The target was histidinol-phosphatase from Coriobacteriales.

Target sequence: MRWGSIHWLGDPGNIMAGAAGAAGTADVPRADPPNSDAGWIDYDADLHVWKNLGVYEVWRRYVDAWCAACESPLDFDVMAHPDLPMRFANEGLAPDFDLAPLWDQMAACAHDTHRRVEVSTAGMRKSVNDYYPTHGLLERFAHAGVPIAFGSDAHRACDICWGIRDAYAFAHSCGYRSFDIPRDAGAWETVSL

Starting minibinder sequence: MIFISSSEKKAAQAAIKYLEKLYGKGAEIPIRVMYWIDENGDFVYQLYDKETGESDDDEVYVN

In silico complex, binder last:
Amino acid sequence: MRWGSIHWLGDPGNIMAGAAGAAGTADVPRADPPNSDAGWIDYDADLHVWKNLGVYEVWRRYVDAWCAACESPLDFDVMAHPDLPMRFANEGLAPDFDLAPLWDQMAACAHDTHRRVEVSTAGMRKSVNDYYPTHGLLERFAHAGVPIAFGSDAHRACDICWGIRDAYAFAHSCGYRSFDIPRDAGAWETVSL
Amino acid sequence: MIFISSSEKKAAQAAIKYLEKLYGKGAEIPIRVMYWIDENGDFVYQLYDKETGESDDDEVYVN
């Protein structure tokens, strides 16, 4: 079982896949030169990305990279924490535009490429204080018939099981009646909520 | 590693204690969890390596 994730904005088509949300195509992030628009969209140290690009362009580039990962030949099963640019929404970087066209693009892309998406509890432990994806995107995934898997994205053992049972109710409120779990030999089983 | 119990809290606590013993309390862990209720109505937590996506299939039944 493998997750793909988009954390880094840089060259178009940057794709990150694997069991963990590892770094993109760049080496370990370092002090950026003036006017750089490359960086980690979910790290406080890289807020220059948001300042240089603006909220809409961060979202647009994120969705392009996210869809490119879905379309890629990389060997992974689940798109991690969709809606990640919501990370700083309660810190002055909320979308000031209609997300629906971008959300529709993500849902169509995940469906057409047969990817699963994660329902992550990680955002409930951050300032955004919401799931990844938020209700609007998860509802669109549900309408598109995109399968889901749950995760906590825990960094410490005490959080490993954090909030996963509550996330079931959230997914149900968005229209889901089932979710997927991994089985032997790369297989998946669909389980009722 | 798979932790199974008729009590969700006991299954979760067993998984937490296992990881704390393995990596140290408060340490960064390279682990992802999957959760479901099995055909017997038992609560199941399965631990996966984030990097490889593999899981040790050993089962621990928790009373």

Every structure and outcome here was computed, so statements about binding describe the predicted quality of an interface and were never checked by experiment.

The first candidate carried Y35R, and it underperformed the starting design in silico by a wide margin. On the binder's second strand, Tyr35 had rested against the target's Ile164, Arg165 and Tyr168, with a backbone hydrogen bond to Tyr168. Arginine left no reliable pose, perhaps because it brought positive charge close to Arg165. The starting design remained the incumbent, the best so far.

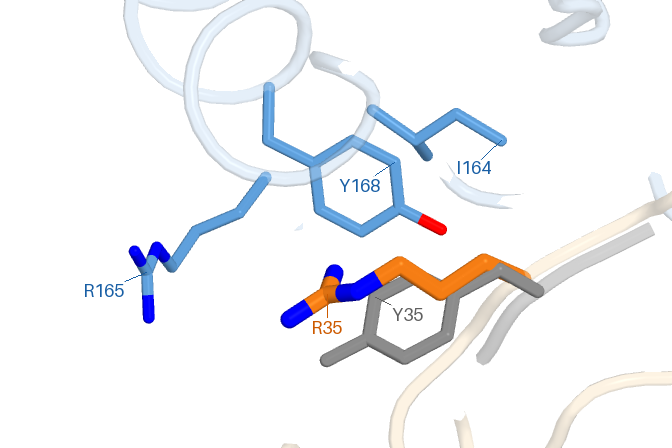
Y35R is shown near the target's Ile164, Arg165 and Tyr168, with the old side chain gray, the new one orange and target residues blue. Dashes in these pictures mark polar contacts in a single prediction; some don't hold up in repeat predictions, and the text doesn't count them.

Next came E8D, which was predicted to weaken binding greatly. Glu8, in the binder's first helix, had formed a salt bridge with the target's Arg165. Aspartate keeps the charge but is one carbon shorter, and this complex could not be modelled with confidence. Reach evidently mattered as well as charge, and Glu8 stayed.

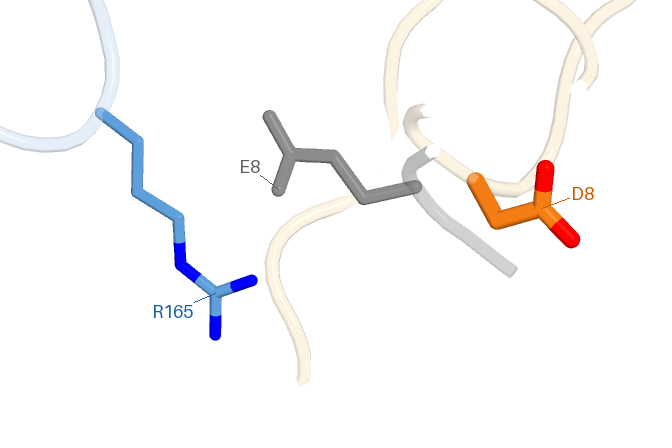
E8D is shown by the target's Arg165, with the variant laid onto the earlier design's pose.

A candidate combining I29Y, V33M and W36E was expected to hurt. The binder's loop residue Ile29 had lain along the target's His155 to Ala157 and Ile160. On the second strand, Val33 had touched the target's Ile160, and Trp36 its Phe179, Ile181 and Arg183. Two side chains grew and a large aromatic became an acid, but with no dependable pose, the loss could not be traced to any one of them. All were dropped.

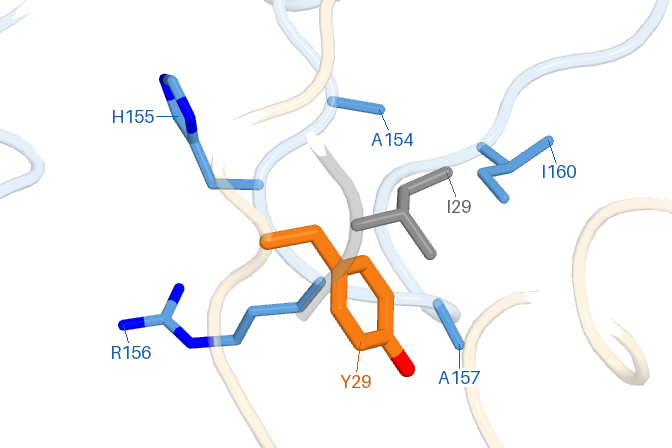
I29Y is shown with the target's Ala154, His155, Arg156, Ala157 and Ile160.

The edits L22K, Y48F and D57N together were computed to be favorable. The binder's Asp57, in a loop, had sat near the target's Asp184, like charge against like, and neutral asparagine made a hydrogen bond there instead. Phe48, on the third strand, kept tyrosine's contacts with the target's Met1 and Pro182, while helix position 22 had no lasting contact either way.

The pose also shifted. The binder's Glu8 now lay against the target's Trp162 and hydrogen-bonded to the backbone of Gly163 and Ile164, while binder residues Ala12, Ile31 and Tyr35 gave up contacts. Relief of charge repulsion was a plausible contributor, though it was not tested alone. This candidate became the incumbent.

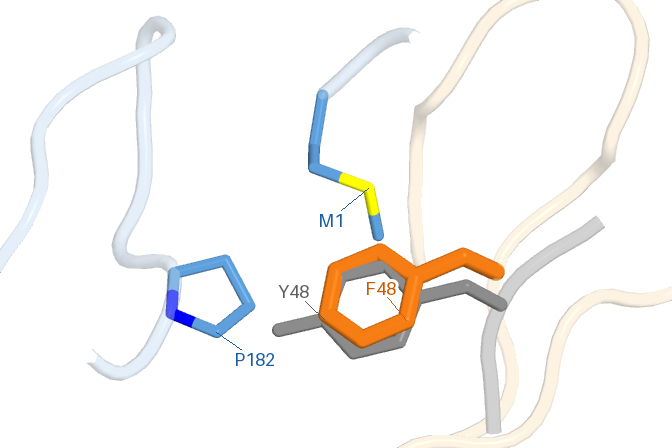
Y48F is shown beside the target's Met1 and Pro182.

With A15K, E20D and E28Q, the following candidate fell far short of the incumbent in silico. The binder's helix residues Ala15 and Glu20 had only grazed the target, near Ile160 and near Ala157 and Cys158 respectively. Its loop residue Glu28 had leaned on the target's His155 and hydrogen-bonded to it. No trustworthy pose emerged to show whether added bulk, shorter reach or lost charge was responsible, and none of the edits was kept.

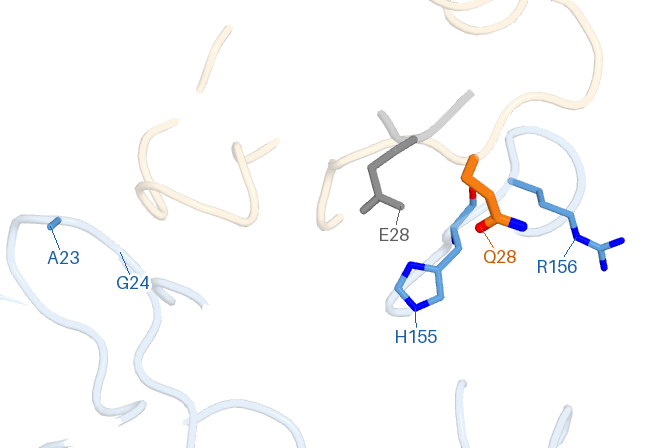
E28Q is shown with the target's Ala23, Gly24, His155 and Arg156.

R32L on its own was computed to be strongly unfavorable. In the incumbent, Arg32 on the binder's second strand lay against the target's Trp3 and formed a salt bridge with Asp153. Leucine offers an acid no polar partner, which may explain why the binder no longer settled into a convincing pose. The edit was discarded.

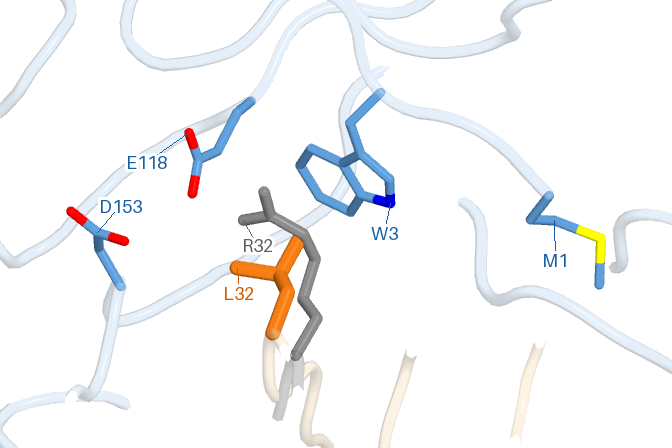
R32L is shown with the target's Met1, Trp3, Glu118 and Asp153.

Another candidate brought I16F, L19V and E28Y, and was predicted to weaken binding. In the binder's helix, Phe16 kept the target's Ala157 but exchanged Ile160 for Cys158, while Val19 touched both Ala157 and Ile160. Tyr28 reached the target's Gly24 and Asp27 and hydrogen-bonded to the backbone of Ala23 and Gly24. It still touched His155 but lost glutamate's hydrogen bond to it. The new contacts apparently did not repay what was disturbed, and the incumbent stood.

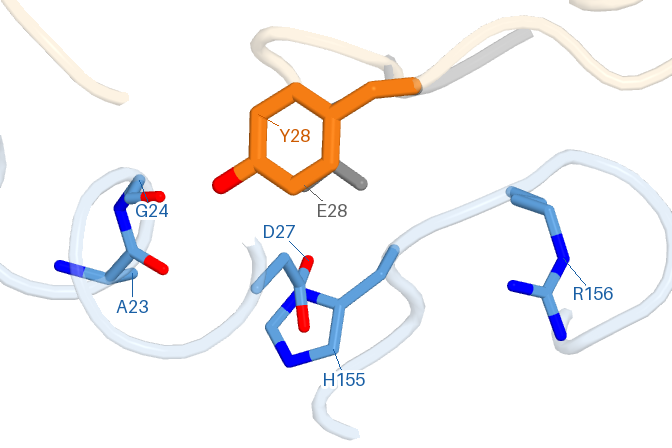
E28Y is shown with the target's Ala23, Gly24, Asp27, His155 and Arg156.

The single edit I29V underperformed in silico. Valine preserved the binder loop's backbone hydrogen bond to the target's His155 and its contact with Arg156, and added Ala157. Farther away, the binder's Glu8 lost its hold on the target's Trp162, Gly163 and Ile164 and moved against Arg165, while binder residues Ala12 and Ile31 regained earlier contacts. Removing one methyl group seemed to change how the whole binder sat. Ile29 was retained.

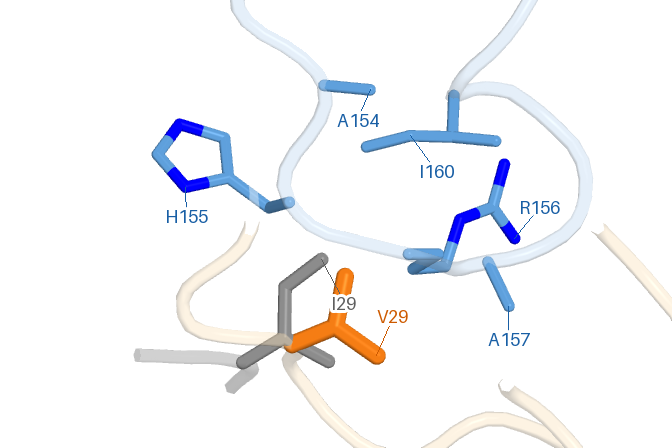
I29V is shown with the target's Ala154, His155, Arg156, Ala157 and Ile160.

A candidate with K21E, R32H and Y35Q outperformed the incumbent in silico. Helix position 21 made no persistent contact before or after. The binder's His32 still lay against the target's Trp3, and replaced the salt bridge to Asp153 with a hydrogen bond and close packing.

Since the pose shift, the binder's Tyr35 had been sitting on the target's Phe150 to Ser152 and Ile164, hydrogen-bonded to Thr121. Gln35 kept most of this, adding a backbone-to-backbone hydrogen bond with Phe150 and a hydrogen bond to the backbone of Cys161. Smaller side chains may have let the binder's strand draw closer. All three edits were carried forward, although the binder's Trp36 lost the target's Phe179 and its Glu28 came near the like-charged Asp27.

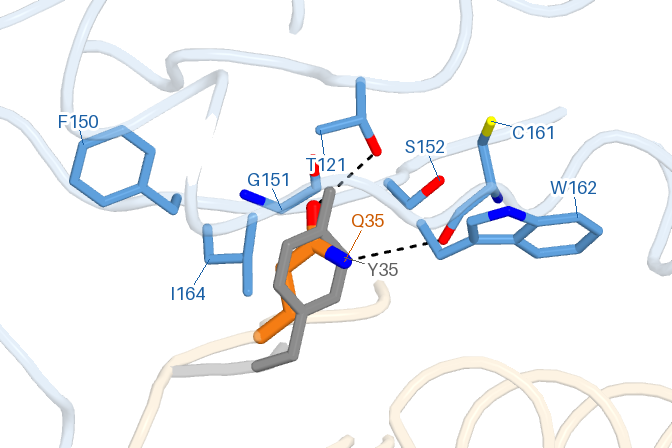
Y35Q is shown with the target's Thr121, Phe150, Gly151, Ser152, Cys161, Trp162 and Ile164.

The combination of E20I, W36N and F43R was expected to hurt badly. The binder's Trp36 had covered the target's Ile181 and Pro182, and Phe43, on the third strand, had covered Ile164, whereas Glu20 was peripheral. No credible pose remained. Putting polar groups in place of aromatic rings on hydrophobic surface was a likely cause, though the edits were not separated. The incumbent was unchanged.

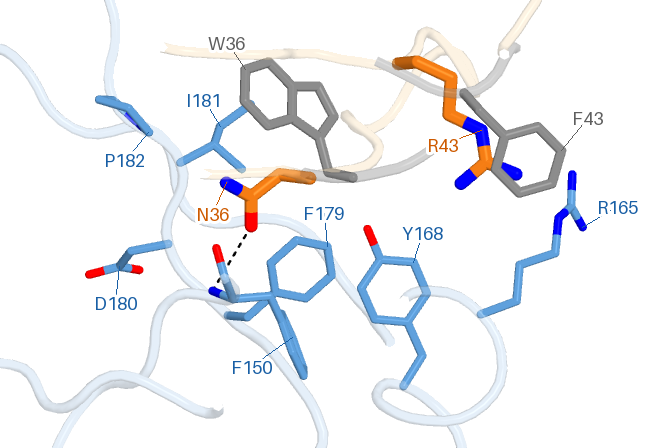
W36N and F43R are shown with the target's Phe150, Arg165, Tyr168 and Phe179 through Pro182.

Then K9D, F48Y and E51V were tried, and the result was computed to be unfavorable. In the binder's helix, Lys9 had rested on the target's Trp162, and aspartate made a hydrogen bond there instead. Tyr48 kept the target's Met1 and Pro182 but lacked phenylalanine's contact with Trp3. Loop position 51 merely brushed the target's Ala23 either way. Other contacts came and went, so lost nonpolar packing was only one possible explanation. These edits were set aside.

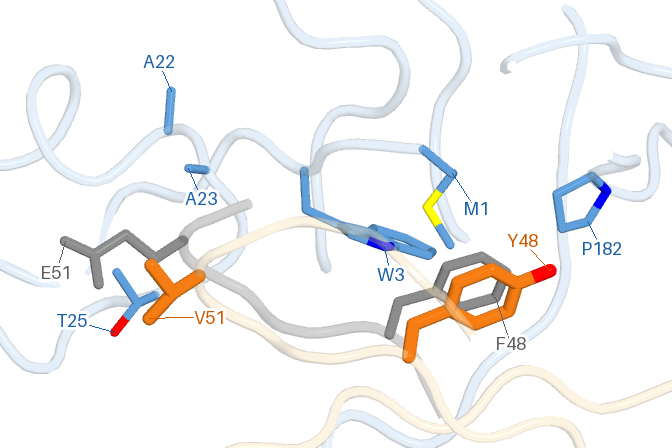
F48Y and E51V are shown with the target's Met1, Trp3, Ala22, Ala23, Thr25 and Pro182.

For I29F, Q35A and K50R, the prediction was much weaker binding. The binder's Phe29 spread across the target's Ala154 to Ala157, and Arg50, in a loop where lysine had hardly made contact, gained a salt bridge with Asp153 and touched His155. Ala35, however, lost all of glutamine's hydrogen bonds and its contacts with the target's Phe150 and Gly151, touching Trp162 and Ile164 instead. Losing that strand pairing may have outweighed the gains, and the candidate was rejected.

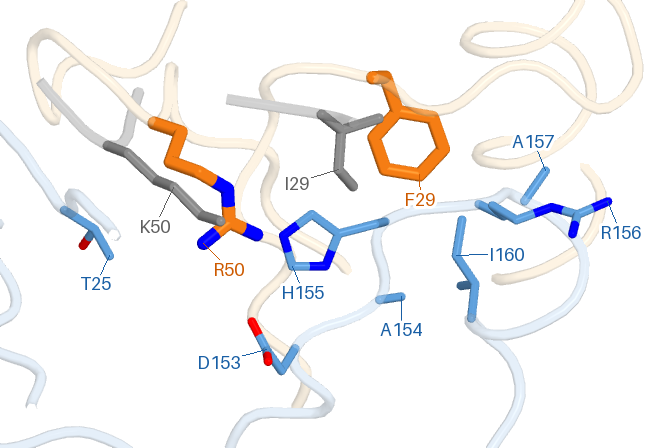
I29F and K50R are shown with the target's Thr25, Asp153 through Ala157, and Ile160.

The reversion H32R underperformed the incumbent in silico. Arginine restored the salt bridge with the target's Asp153 and kept Trp3, but no longer packed against Asp153. The binder's Ile29 also lost the target's Ala157, and its Gln35 lost the hydrogen bond to Cys161. Because this edit came alone, it showed that histidine was preferred in this setting, possibly because a compact polar ring fitted better than a long charged chain. His32 stayed.

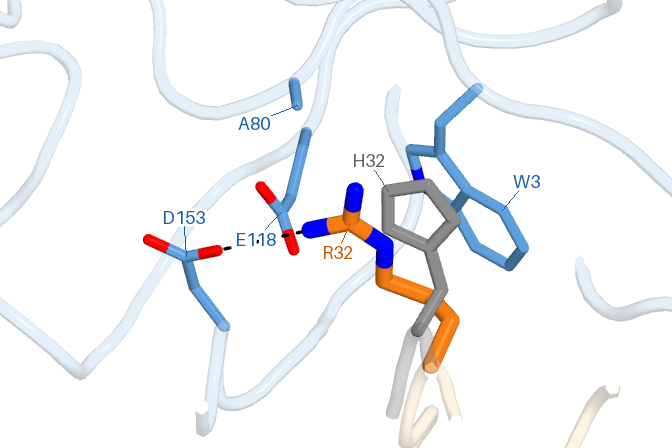
H32R is shown with the target's Trp3, Ala80, Glu118 and Asp153.

A candidate bearing I29Y, H32L and F43Q was computed to be highly unfavorable. The binder's Tyr29 kept isoleucine's contacts and added packing on the target's His155. Leu32 still touched the target's Trp3 and Asp153 but could not hydrogen-bond to the acid, and Gln43 all but let go of Ile164. The binder's Glu8 also lost packing on Ile164, and its Gln35 lost the bond to Thr121. This agreed with the earlier result for leucine at 32, without isolating it. Nothing was carried forward.

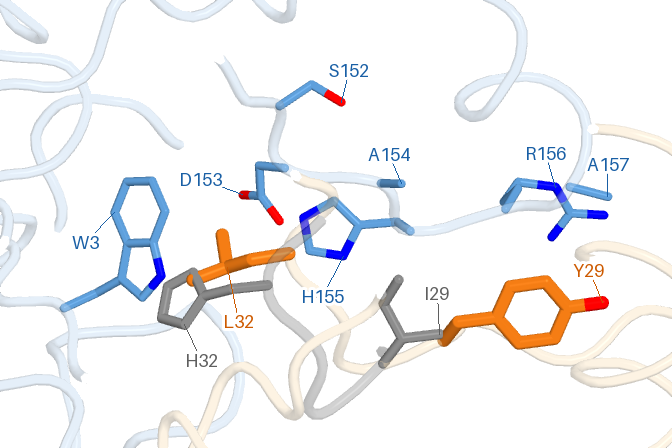
I29Y and H32L are shown with the target's Trp3 and Ser152 through Ala157.

Q35T, made alone, was predicted to strengthen binding. The binder's Thr35 kept the backbone hydrogen bond with the target's Phe150 and the packing on Phe150 and Gly151, while giving up the bonds to Thr121 and Cys161 and the contact with Ile164. A contact tally would not explain this gain. Threonine is branched at its beta carbon and favors strands, so it may have steadied the backbone pairing. This became the incumbent.

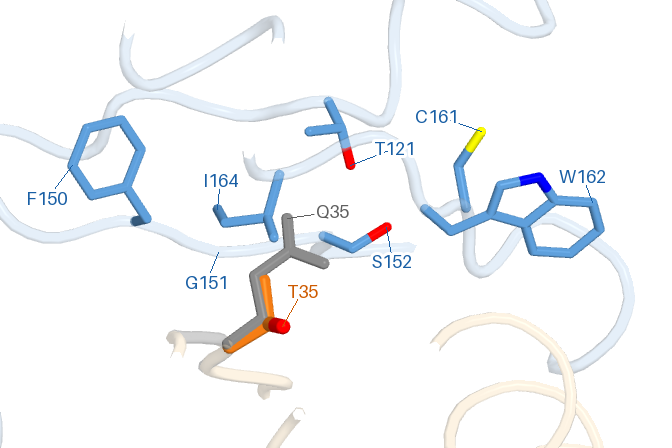
Q35T is shown with the target's Thr121, Phe150, Gly151, Ser152, Cys161, Trp162 and Ile164.

Together, I29V, F43Y and F48M were expected to hurt. The binder's Val29 traded the target's Ala157 for Ala154, Tyr43 kept Ile164 and added a hydrogen bond to Arg165, and Met48 traded Pro182 for Trp3. The binder's Thr35 lost the target's Gly151, and its Gly53 lost a backbone hydrogen bond with Met1. Valine at 29 had already underperformed alone, so the other two edits could not be judged separately. The incumbent held.

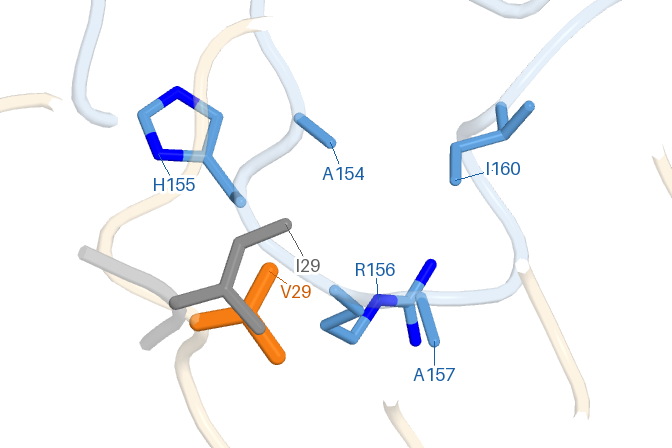
I29V is shown with the target's Ala154, His155, Arg156, Ala157 and Ile160.

A candidate with L19F, M34R and G53L was predicted to weaken binding severely. The binder's Leu19 had touched the target's Ala157, its strand residue Met34 had nestled among Trp3, Pro182 and Trp188, and its loop residue Gly53 had paired backbones with Met1. The model gave no reliable pose. Charge in a hydrophobic site, crowding or lost loop flexibility could each have contributed, and the edits were dropped.

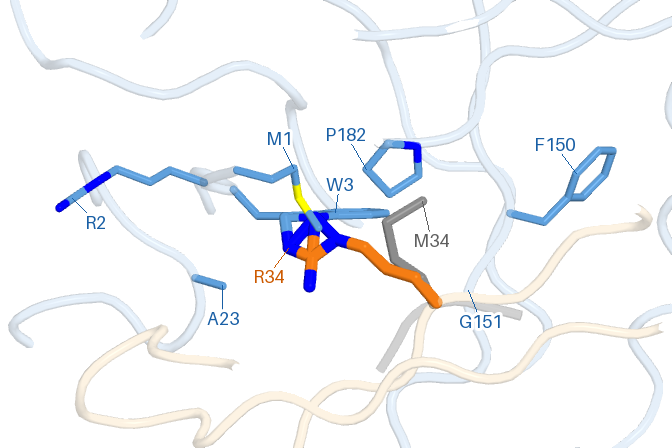
M34R is shown with the target's Met1, Arg2, Trp3, Ala23, Phe150, Gly151 and Pro182.

The best design overall was therefore the Q35T candidate, which differed from the start by K21E, L22K, R32H, Y35T, Y48F and D57N. It far outperformed the starting design in silico, and its interface was predicted with confidence.

Final sequence: MIFISSSEKKAAQAAIKYLEEKYGKGAEIPIHVMTWIDENGDFVYQLFDKETGESDNDEVYVN

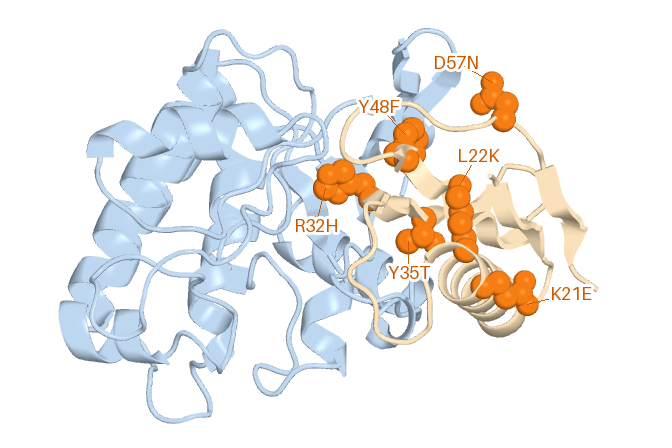
The whole final complex is shown with the target pale blue, the binder pale orange and the side chains that differ from the start as orange spheres.

For this target, the predictions favored a binder whose loop and second strand made backbone hydrogen bonds from positions 29, 33, 35 and 37 to the target's His155, Ser152, Phe150 and Tyr168. Single edits supported isoleucine over valine at binder position 29, threonine at 35, and histidine at 32, against the target's Trp3 and Asp153. They also supported glutamate over aspartate at 8, which ended up bonded to the target's backbone at Gly163 and Ile164.

With less certainty, since these edits came in groups, the predictions favored hydrophobic cover: the binder's Met34, Trp36 and Phe48 around the target's Pro182, Phe43 on Ile164, and Ile16 and Leu19 on Ala157. They also leaned toward keeping the binder's Glu28 against the target's His155, glycine at 53 and a neutral residue at 57. They disfavored leucine at 32, arginine at 35, polar replacements on the hydrophobic patches, and new side-chain contacts that came at the expense of backbone pairing.